# Reading a minibinder interface on a head-tail connector protein

The target is a head-tail connector protein from Limosilactobacillus.

Target sequence: MKEGLEMATIDEDLASFKAALVLDYITDDDSQLIKGYITTAQSYVQNAVDPAADLTKYPQYRFAYLMLAESWYLNRDVDMEKTPYQVLSCIQQLRGFIGVKP

Starting binder sequence: SELEEKKAELRRLAAELRALSLKYFDVDPTDEEEEELKDAGDKFFSAFAELMNMPQDPEVPRILAEANRVSRLFEETMERIEERKEARAAQ

Predicted starting complex, target first:
């Protein structure tokens, strides 16, 4: 294995989402929906921290966008305006790691 | 091994966070107790993120699934704490 973190593929992210994060039933038909949530959550977290920064070397980035995608998926028929605390905590940690500019 | 250490650490932090989350599910924390709960959450999330990015032997997905249930409980507890604060402020 390489010494640094490698960016996970969307298929690896989907597998992690299904196997570890969503423990109840999901249908096979939801895979494309879940991939859409993951892709959008990646962009959301990136933009919330710093659109130009390389976040792929921090495990908090993948955790944050997968947890956000899980929240959106599980709450897709409810109010989705709130960002889960664990996602906000990781966004702040990531900002700290890259030295967010004033 | 490092993997076994990280499994054990996440389980320990998950158990602690679960206990605190249950404690404040229907009981209002003081400001200090709320900071303790948030600190436990932050440590747990760091450990969760780290294990998620390590080699995934057959046991790791099961540990992450248990941890995710604790994460969901913690989020509900934080939401309930805020809802009770808002209800008190509206009186």
């Amino acid at each position: 294995m390489k010494e640094g973190l490698e960016m996970a593929t969307i298929d690896e992210d989907l597998a992690s989402f299904k196997a570890a994060l969503v423990l109840d039933y999901i249908t096979d038909d939801d895979s494309q929906l879940i991939k859409g949530y993951i892709t959008t959550a990646q962009s959301y977290v990136q933009n919330a921290v710093d659109p130009a920064a390389d976040l792929t070397k921090y495990p908090q980035y993948r955790f944050a966008y997968l947890m956000l995608a899980e929240s959106w998926y599980l709450n897709r028929d409810v109010d989705m305006e709130k960002t889960p605390y664990q996602v906000l905590s990781c966004i702040q940690q990531l900002r700290g790691f890259i030295g967010v500019k004033p | 091994s490092e993997l076994e250490e990280k499994k054990a650490e996440l389980r320990r932090l998950a158990a602690e966070l679960r206990a605190l989350s249950l404690k404040y599910f229907d009981v209002d924390p003081t400001d200090e107790e709320e900071e303790e709960l948030k600190d436990a959450g932050d440590k747990f999330f760091s450990a969760f993120a780290e294990l998620m990015n390590m080699p995934q032997d057959p046991e790791v997905p099961r540990i992450l699934a248990e941890a995710n249930r604790v994460s969901r409980l913690f989020e509900e507890t934080m939401e309930r704490i805020e809802e009770r604060k808002e209800a008190r402020a509206a009186q």

All structures and effects on binding described here are computer predictions, not laboratory measurements.

## Design 1

How do F45H, N53V and E75W alter the way the starting binder recognises the target?

Predicted recognition worsens, so the starting binder remains the working design. Its second helix rests Phe45 against target Phe63, Tyr85 and Gln86, and Asn53 against Pro59. From the third helix, Glu75 hydrogen-bonds to the backbone of target Tyr85 and Gln86. The variant has no reliable placement. Polar histidine or bulky tryptophan may fit poorly, but no edit can be singled out.

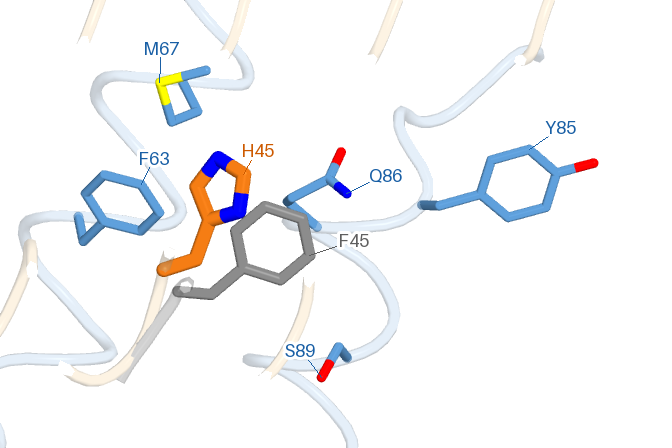
F45H is shown near target Phe63, Tyr85 and Gln86, with the old side chain gray, the new one orange and target residues blue. Throughout, dashed lines are the polar contacts of just the one model drawn; some don't hold up in repeat predictions, and the text doesn't count them.

## Design 2

How does E75N alone fare against the working design?

It is predicted to fare about equally and is not kept. The shorter, neutral Asn75 gives up glutamate's backbone hydrogen bonds and its packing against target Pro84, Tyr85 and Gln86, forming a hydrogen bond to Gln86 instead. Binder Lys38 also loses touch with Tyr85. The new bond may offset these losses.

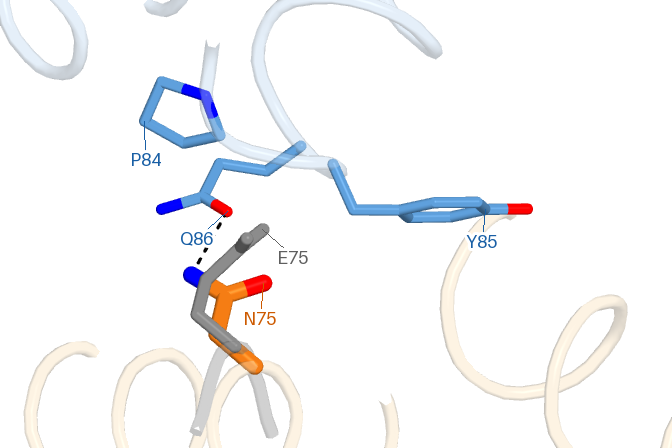
E75N is shown beside target Pro84, Tyr85 and Gln86.

## Design 3

Is the combined effect of F45L, F48Y and E75N on affinity enhancing, neutral or detrimental?

It is predicted to be strongly enhancing, and this becomes the working design. Leu45 keeps contact with target Phe63 and Gln86 while trading Tyr85 for Cys90. Tyr48, also on the second helix, lies against Phe63 as phenylalanine did. Asn75 now touches target Pro84 and hydrogen-bonds to both Gln86 and the backbone of Tyr85 and Gln86.

Since E75N alone made little difference, the gain seems to need one or both of the other edits. Perhaps the smaller leucine lets the helices settle into a better fit.

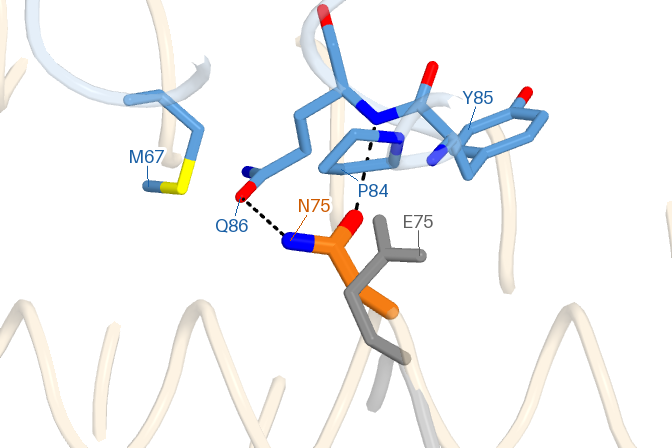
E75N is shown among target Met67, Pro84, Tyr85 and Gln86.

## Design 4

How do D42E and N75E change binding to the target?

They sharply erode predicted binding and are dropped. Binder Asp42 only grazes target Ser89 and Gln93, whereas Asn75 is well connected around Gln86. The variant finds no convincing position. Glutamate lacks asparagine's hydrogen-bond donor, which may matter in this arrangement, although D42E could also contribute.

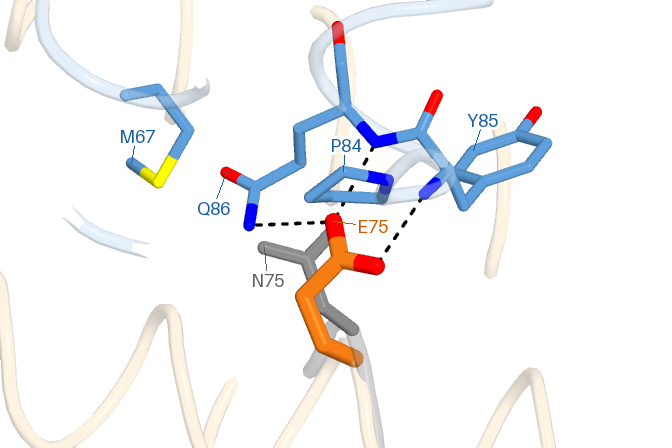
N75E is shown near target Pro84, Tyr85 and Gln86.

## Design 5

Does K38E leave binding unchanged?

No, predicted binding falls steeply, and Lys38 stays. On the binder's second helix, lysine and glutamate alike only brush target Tyr85, so the contacts do not explain the result. Reversing the charge might disturb longer-range electrostatics or the binder's own helices.

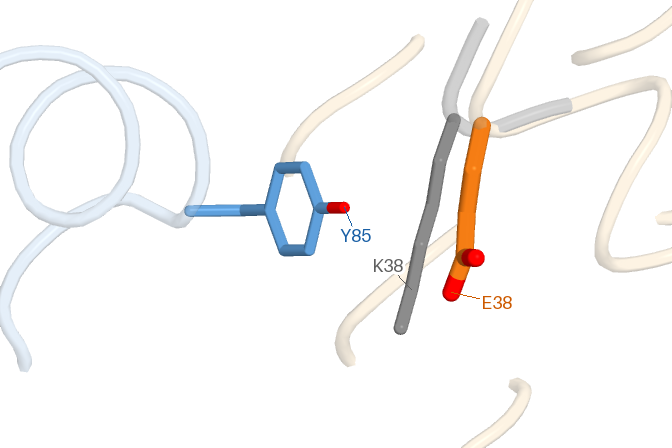
K38E is shown next to target Tyr85.

## Design 6

How do P61D and N68K alter recognition of the target?

Predicted recognition worsens greatly, and neither edit is kept. On the third helix, binder Pro61 touches target Ala19, while its replacement makes no lasting contact. Lys68 retains asparagine's contact with target Ala20, adds Met67 and turns the hydrogen bond with Glu70 into a salt bridge. That pairing may not repay the cost of placing a charge among nonpolar residues, or losing proline may be the problem.

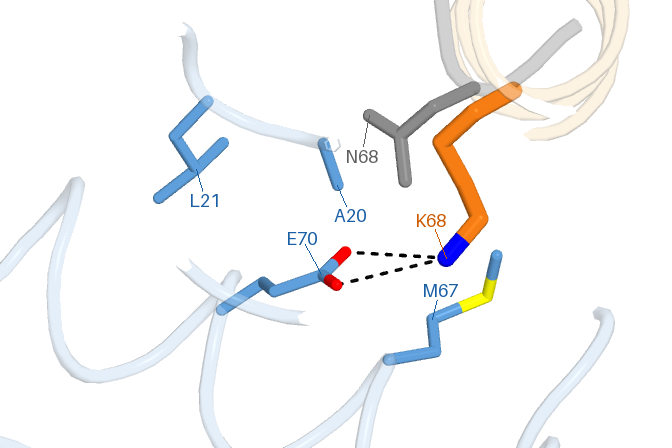
N68K is shown with target Ala20, Met67 and Glu70.

## Design 7

How does the L45Y variant fare against the working design?

It is predicted to fare much worse, so Leu45 stays. Leucine fits among target Phe63, Gln86 and Cys90, but with tyrosine the complex has no dependable arrangement. The starting design accommodated phenylalanine here, so a ring is not excluded outright. Tyrosine's extra length and polar hydroxyl probably suit this site poorly.

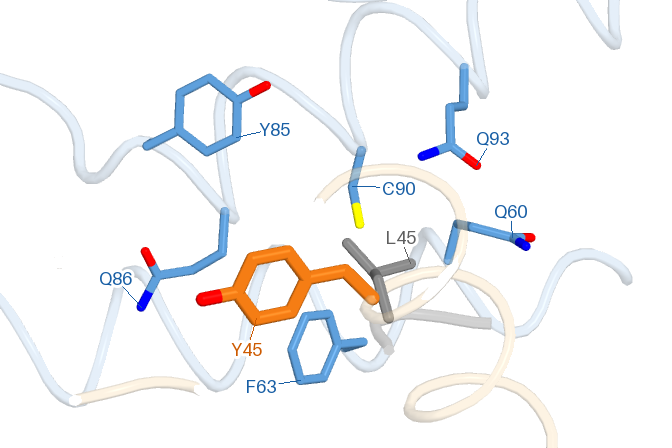
L45Y is shown near target Phe63, Gln86 and Cys90.

## Design 8

Are L45I, A65L and E79Q together enhancing, neutral or detrimental for affinity?

They are predicted to be strongly detrimental and are discarded. No trustworthy placement emerges. Isoleucine branches closer to the backbone than leucine, which may spoil the fit against target Phe63. On the third helix, leucine could crowd the contact between binder Ala65 and target Ala20, while glutamine cannot reproduce Glu79's salt bridge with target Lys82. Any of these could be responsible.

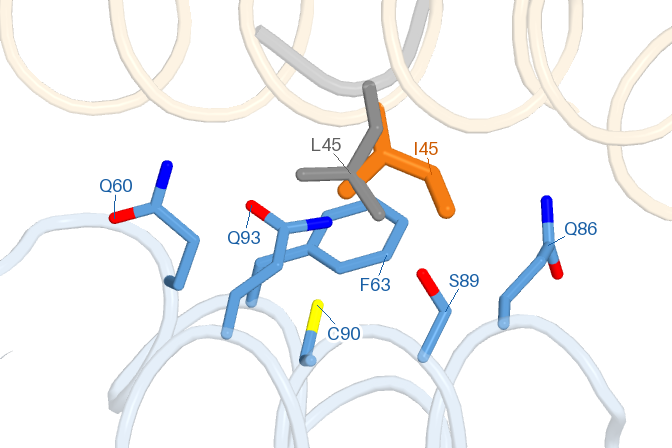
L45I is shown near target Phe63, Gln86 and Cys90.

## Design 9

How do N68L and E79D change binding?

They erode predicted binding, so the working design stands. Leu68 still touches target Ala20 and reaches Phe63, but gives up asparagine's hydrogen bond to Glu70. Asp79 preserves both the packing and the salt bridge with target Lys82. Leucine's branched shape or aspartate's shorter reach may be unfavorable, and this pair cannot distinguish them.

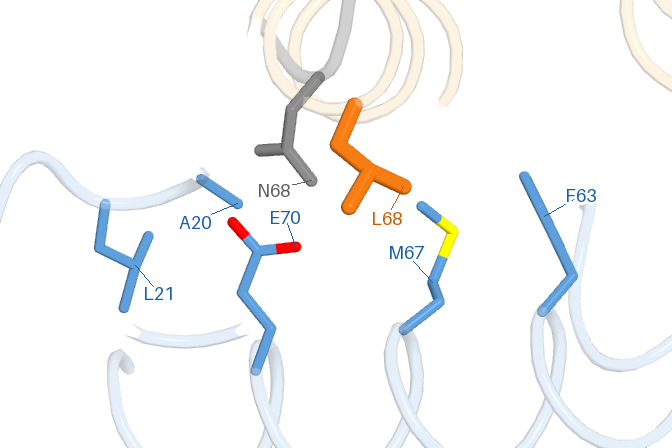
N68L is shown among target Ala20, Phe63 and Glu70.

## Design 10

Do R72K, N75D and E83L leave binding unchanged?

No, predicted binding drops sharply, and all are rejected. Along the third helix of the working design, Arg72 leans on target Leu74, Asn75 bonds around Gln86, and Glu83 skims Lys82. The variant's position is uncertain. Aspartate resembles asparagine in shape but normally cannot donate a hydrogen bond, a plausible cost that cannot be separated from the other edits.

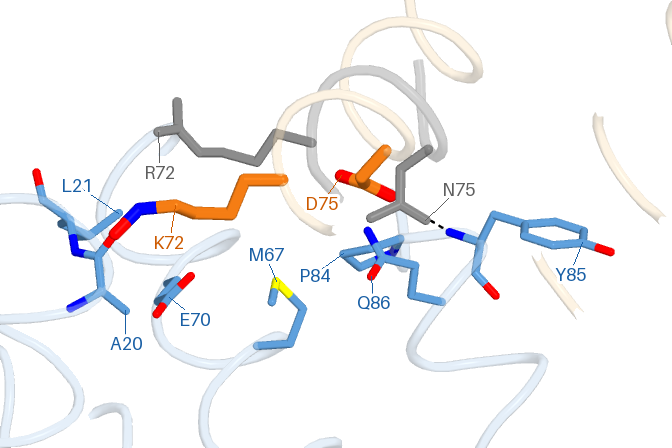
N75D and R72K are shown with target Glu70, Pro84, Tyr85 and Gln86.

## Design 11

How does S71L alter the way the binder recognises the target?

Predicted recognition becomes much worse, and Ser71 stays. This small residue on the third helix hydrogen-bonds to target Gln86. With leucine, the binder has no credible modelled position. Leucine removes the hydroxyl and adds bulk, so it probably both loses the bond and crowds the interface.

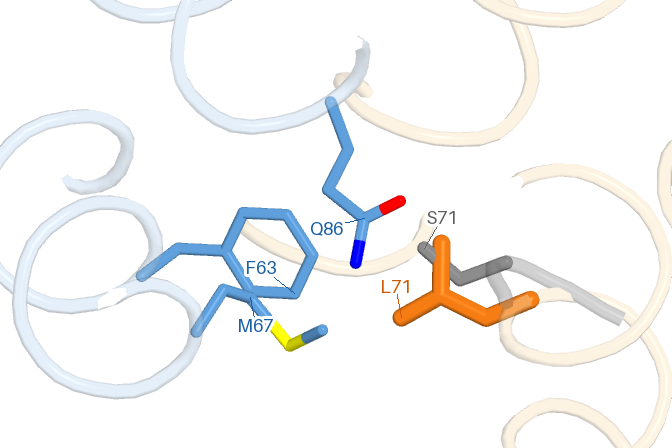
S71L is shown near target Phe63, Met67 and Gln86.

## Design 12

How does the N68M variant fare against the working design?

It is predicted to fare better and becomes the working design. Met68 gives up the hydrogen bond to target Glu70, keeps Ala20 and adds Phe63 and Met67. Nearby, binder Ala65 meets target Ala19, and Arg69 hydrogen-bonds to the Ala19 backbone. Binder Met52 also gains contact with Pro59.

This isolated edit shows that the Glu70 bond at this position is dispensable. Flexible, unbranched and uncharged, methionine may follow the nonpolar surface better than leucine or lysine, though both of those came with other edits.

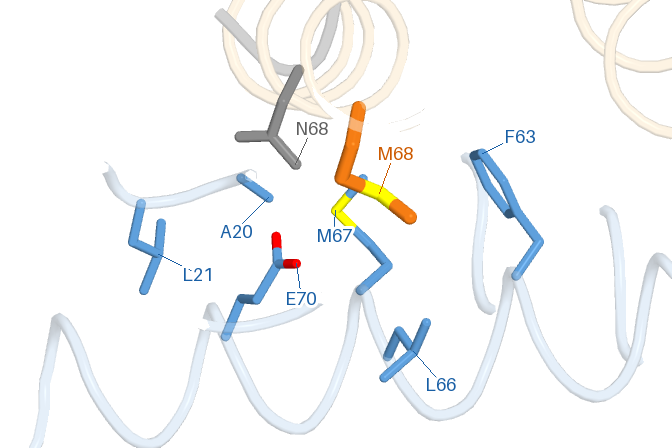
N68M is shown among target Ala20, Phe63, Met67 and Glu70.

## Design 13

Is the effect of M52R, R72N and N75K on affinity enhancing, neutral or detrimental?

It is predicted to be strongly detrimental, and none is retained. Binder Met52, on the second helix, lies against target Pro59 and Arg62. Arg72 now touches target Leu21 and Met67, and Asn75 bonds to Gln86. The variant does not dock convincingly. Arg52 could repel target Arg62, Asn72 may fall short, and Lys75 may be too long for asparagine's site.

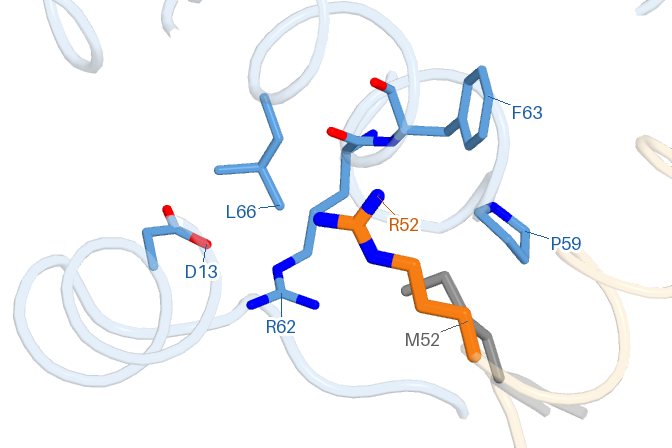
M52R is overlaid on the earlier design's pose near target Pro59, Arg62 and Phe63.

## Design 14

How does F74L change binding to the target?

It severely erodes predicted binding, so Phe74 stays on the third helix. Leucine touches the same target residues, Tyr85 and Gln86, yet binder Asn75 loses a hydrogen bond to Gln86. New contacts from binder Phe44 to Phe63 and Gln86, and from Leu45 to Gln86, do not compensate. The broad aromatic ring may hold this region in the geometry its neighbor needs.

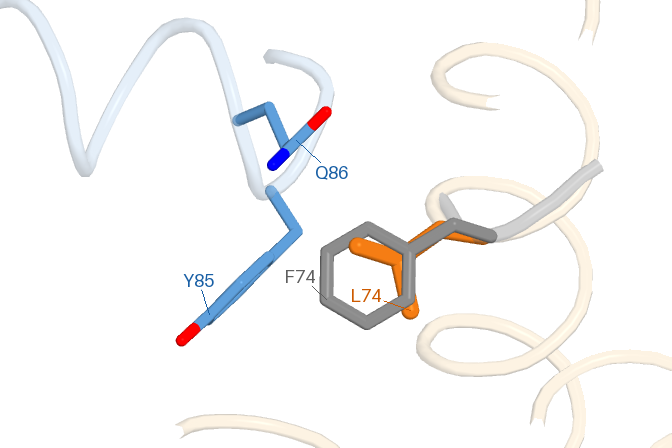
F74L is shown against target Tyr85 and Gln86.

## Design 15

Do K38E, M52Y and N75Q leave binding unchanged?

No, predicted binding goes far down, and the edits are dropped. The variant lacks a reliable placement. Tyrosine may be too rigid for Met52's spot beside target Pro59 and Arg62, and glutamine may overshoot Asn75's partner, target Gln86. However, K38E, at the fringe near target Tyr85, was already damaging alone, so this says little about the other edits.

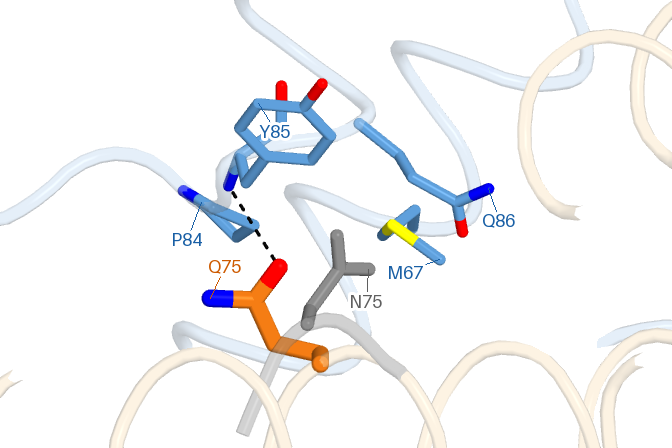
N75Q is shown near target Pro84, Tyr85 and Gln86.

## Design 16

How do S71K and F74L alter recognition?

Predicted recognition worsens greatly, leaving the working design in place. Binder Ser71 touches target Phe63 and hydrogen-bonds to Gln86, while Phe74 covers Tyr85 and Gln86. With both replaced, no clear bound arrangement emerges. Lysine, like leucine, may be too large for position 71, but F74L alone could account for the decline.

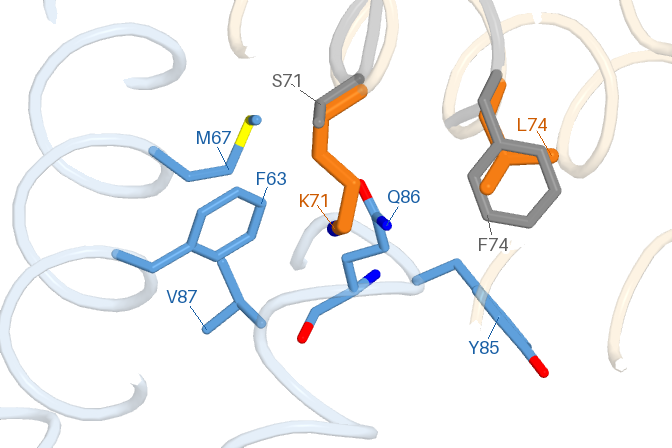
S71K and F74L are overlaid on the earlier design's pose near target Phe63, Tyr85 and Gln86.

## Design 17

How does the variant with A49L and N53Q fare against the working design?

It is predicted to fare better, and both edits are kept. On the second helix, Ala49 reaches only target Pro59, whereas Leu49 also meets Gln60 and Phe63. Asn53 grazes target Leu5 and Pro59, while the longer Gln53 rests against Pro59. Elsewhere, binder Asn75 gains Met67 and Ser71 loses Phe63. Fuller coverage of this largely nonpolar patch probably helps, though neither edit is tested alone.

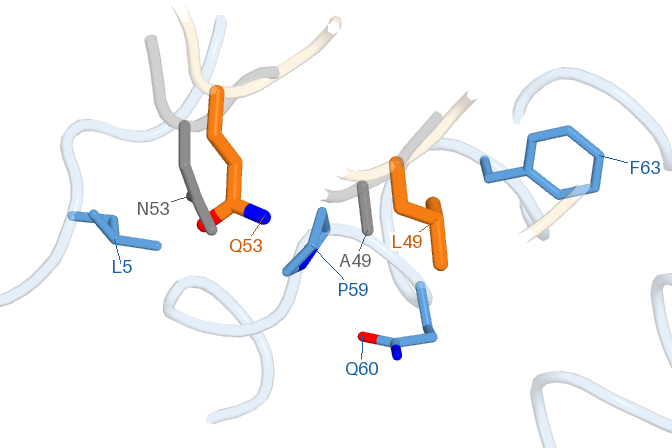
A49L and N53Q are shown with target Leu5, Pro59, Gln60 and Phe63.

## What the predictions favor

Design 17 is the best overall, with a confidently modelled interface and far better predicted binding than the start. It carries F45L, F48Y, A49L, N53Q, N68M and E75N.

Final binder sequence: SELEEKKAELRRLAAELRALSLKYFDVDPTDEEEEELKDAGDKFLSAYLELMQMPQDPEVPRILAEAMRVSRLFNETMERIEERKEARAAQ

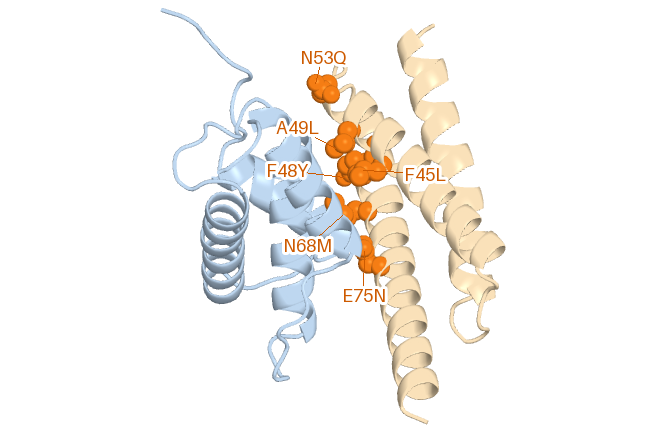
The whole final complex is shown with the target pale blue, the binder pale orange and side chains that differ from the start as orange spheres.

The predictions favor surrounding target Phe63 with well-fitting hydrophobic side chains: leucine at binder positions 45 and 49, an aromatic ring at 48 and flexible methionine at 68. Binder Met52 and Gln53 extend this coverage to target Arg62 and Pro59.

Around target Tyr85 and Gln86, they favor a small hydrogen-bonding serine at binder position 71, phenylalanine at 74 and a short, neutral asparagine at 75. At the edges of the final model, binder Arg69 bonds to the backbone of target Ala19 and Ala20, Arg72 pairs with target Glu70, and Glu79 and Glu83 pair with target Lys82, although none of these positions is tested alone.

The clearest things to avoid are tyrosine at binder position 45, a bulky hydrophobe at 71, replacing the ring at 74 with leucine and reversing the charge at 38. Charged or longer replacements for Asn75 also look unfavorable, but that evidence comes from combined edits.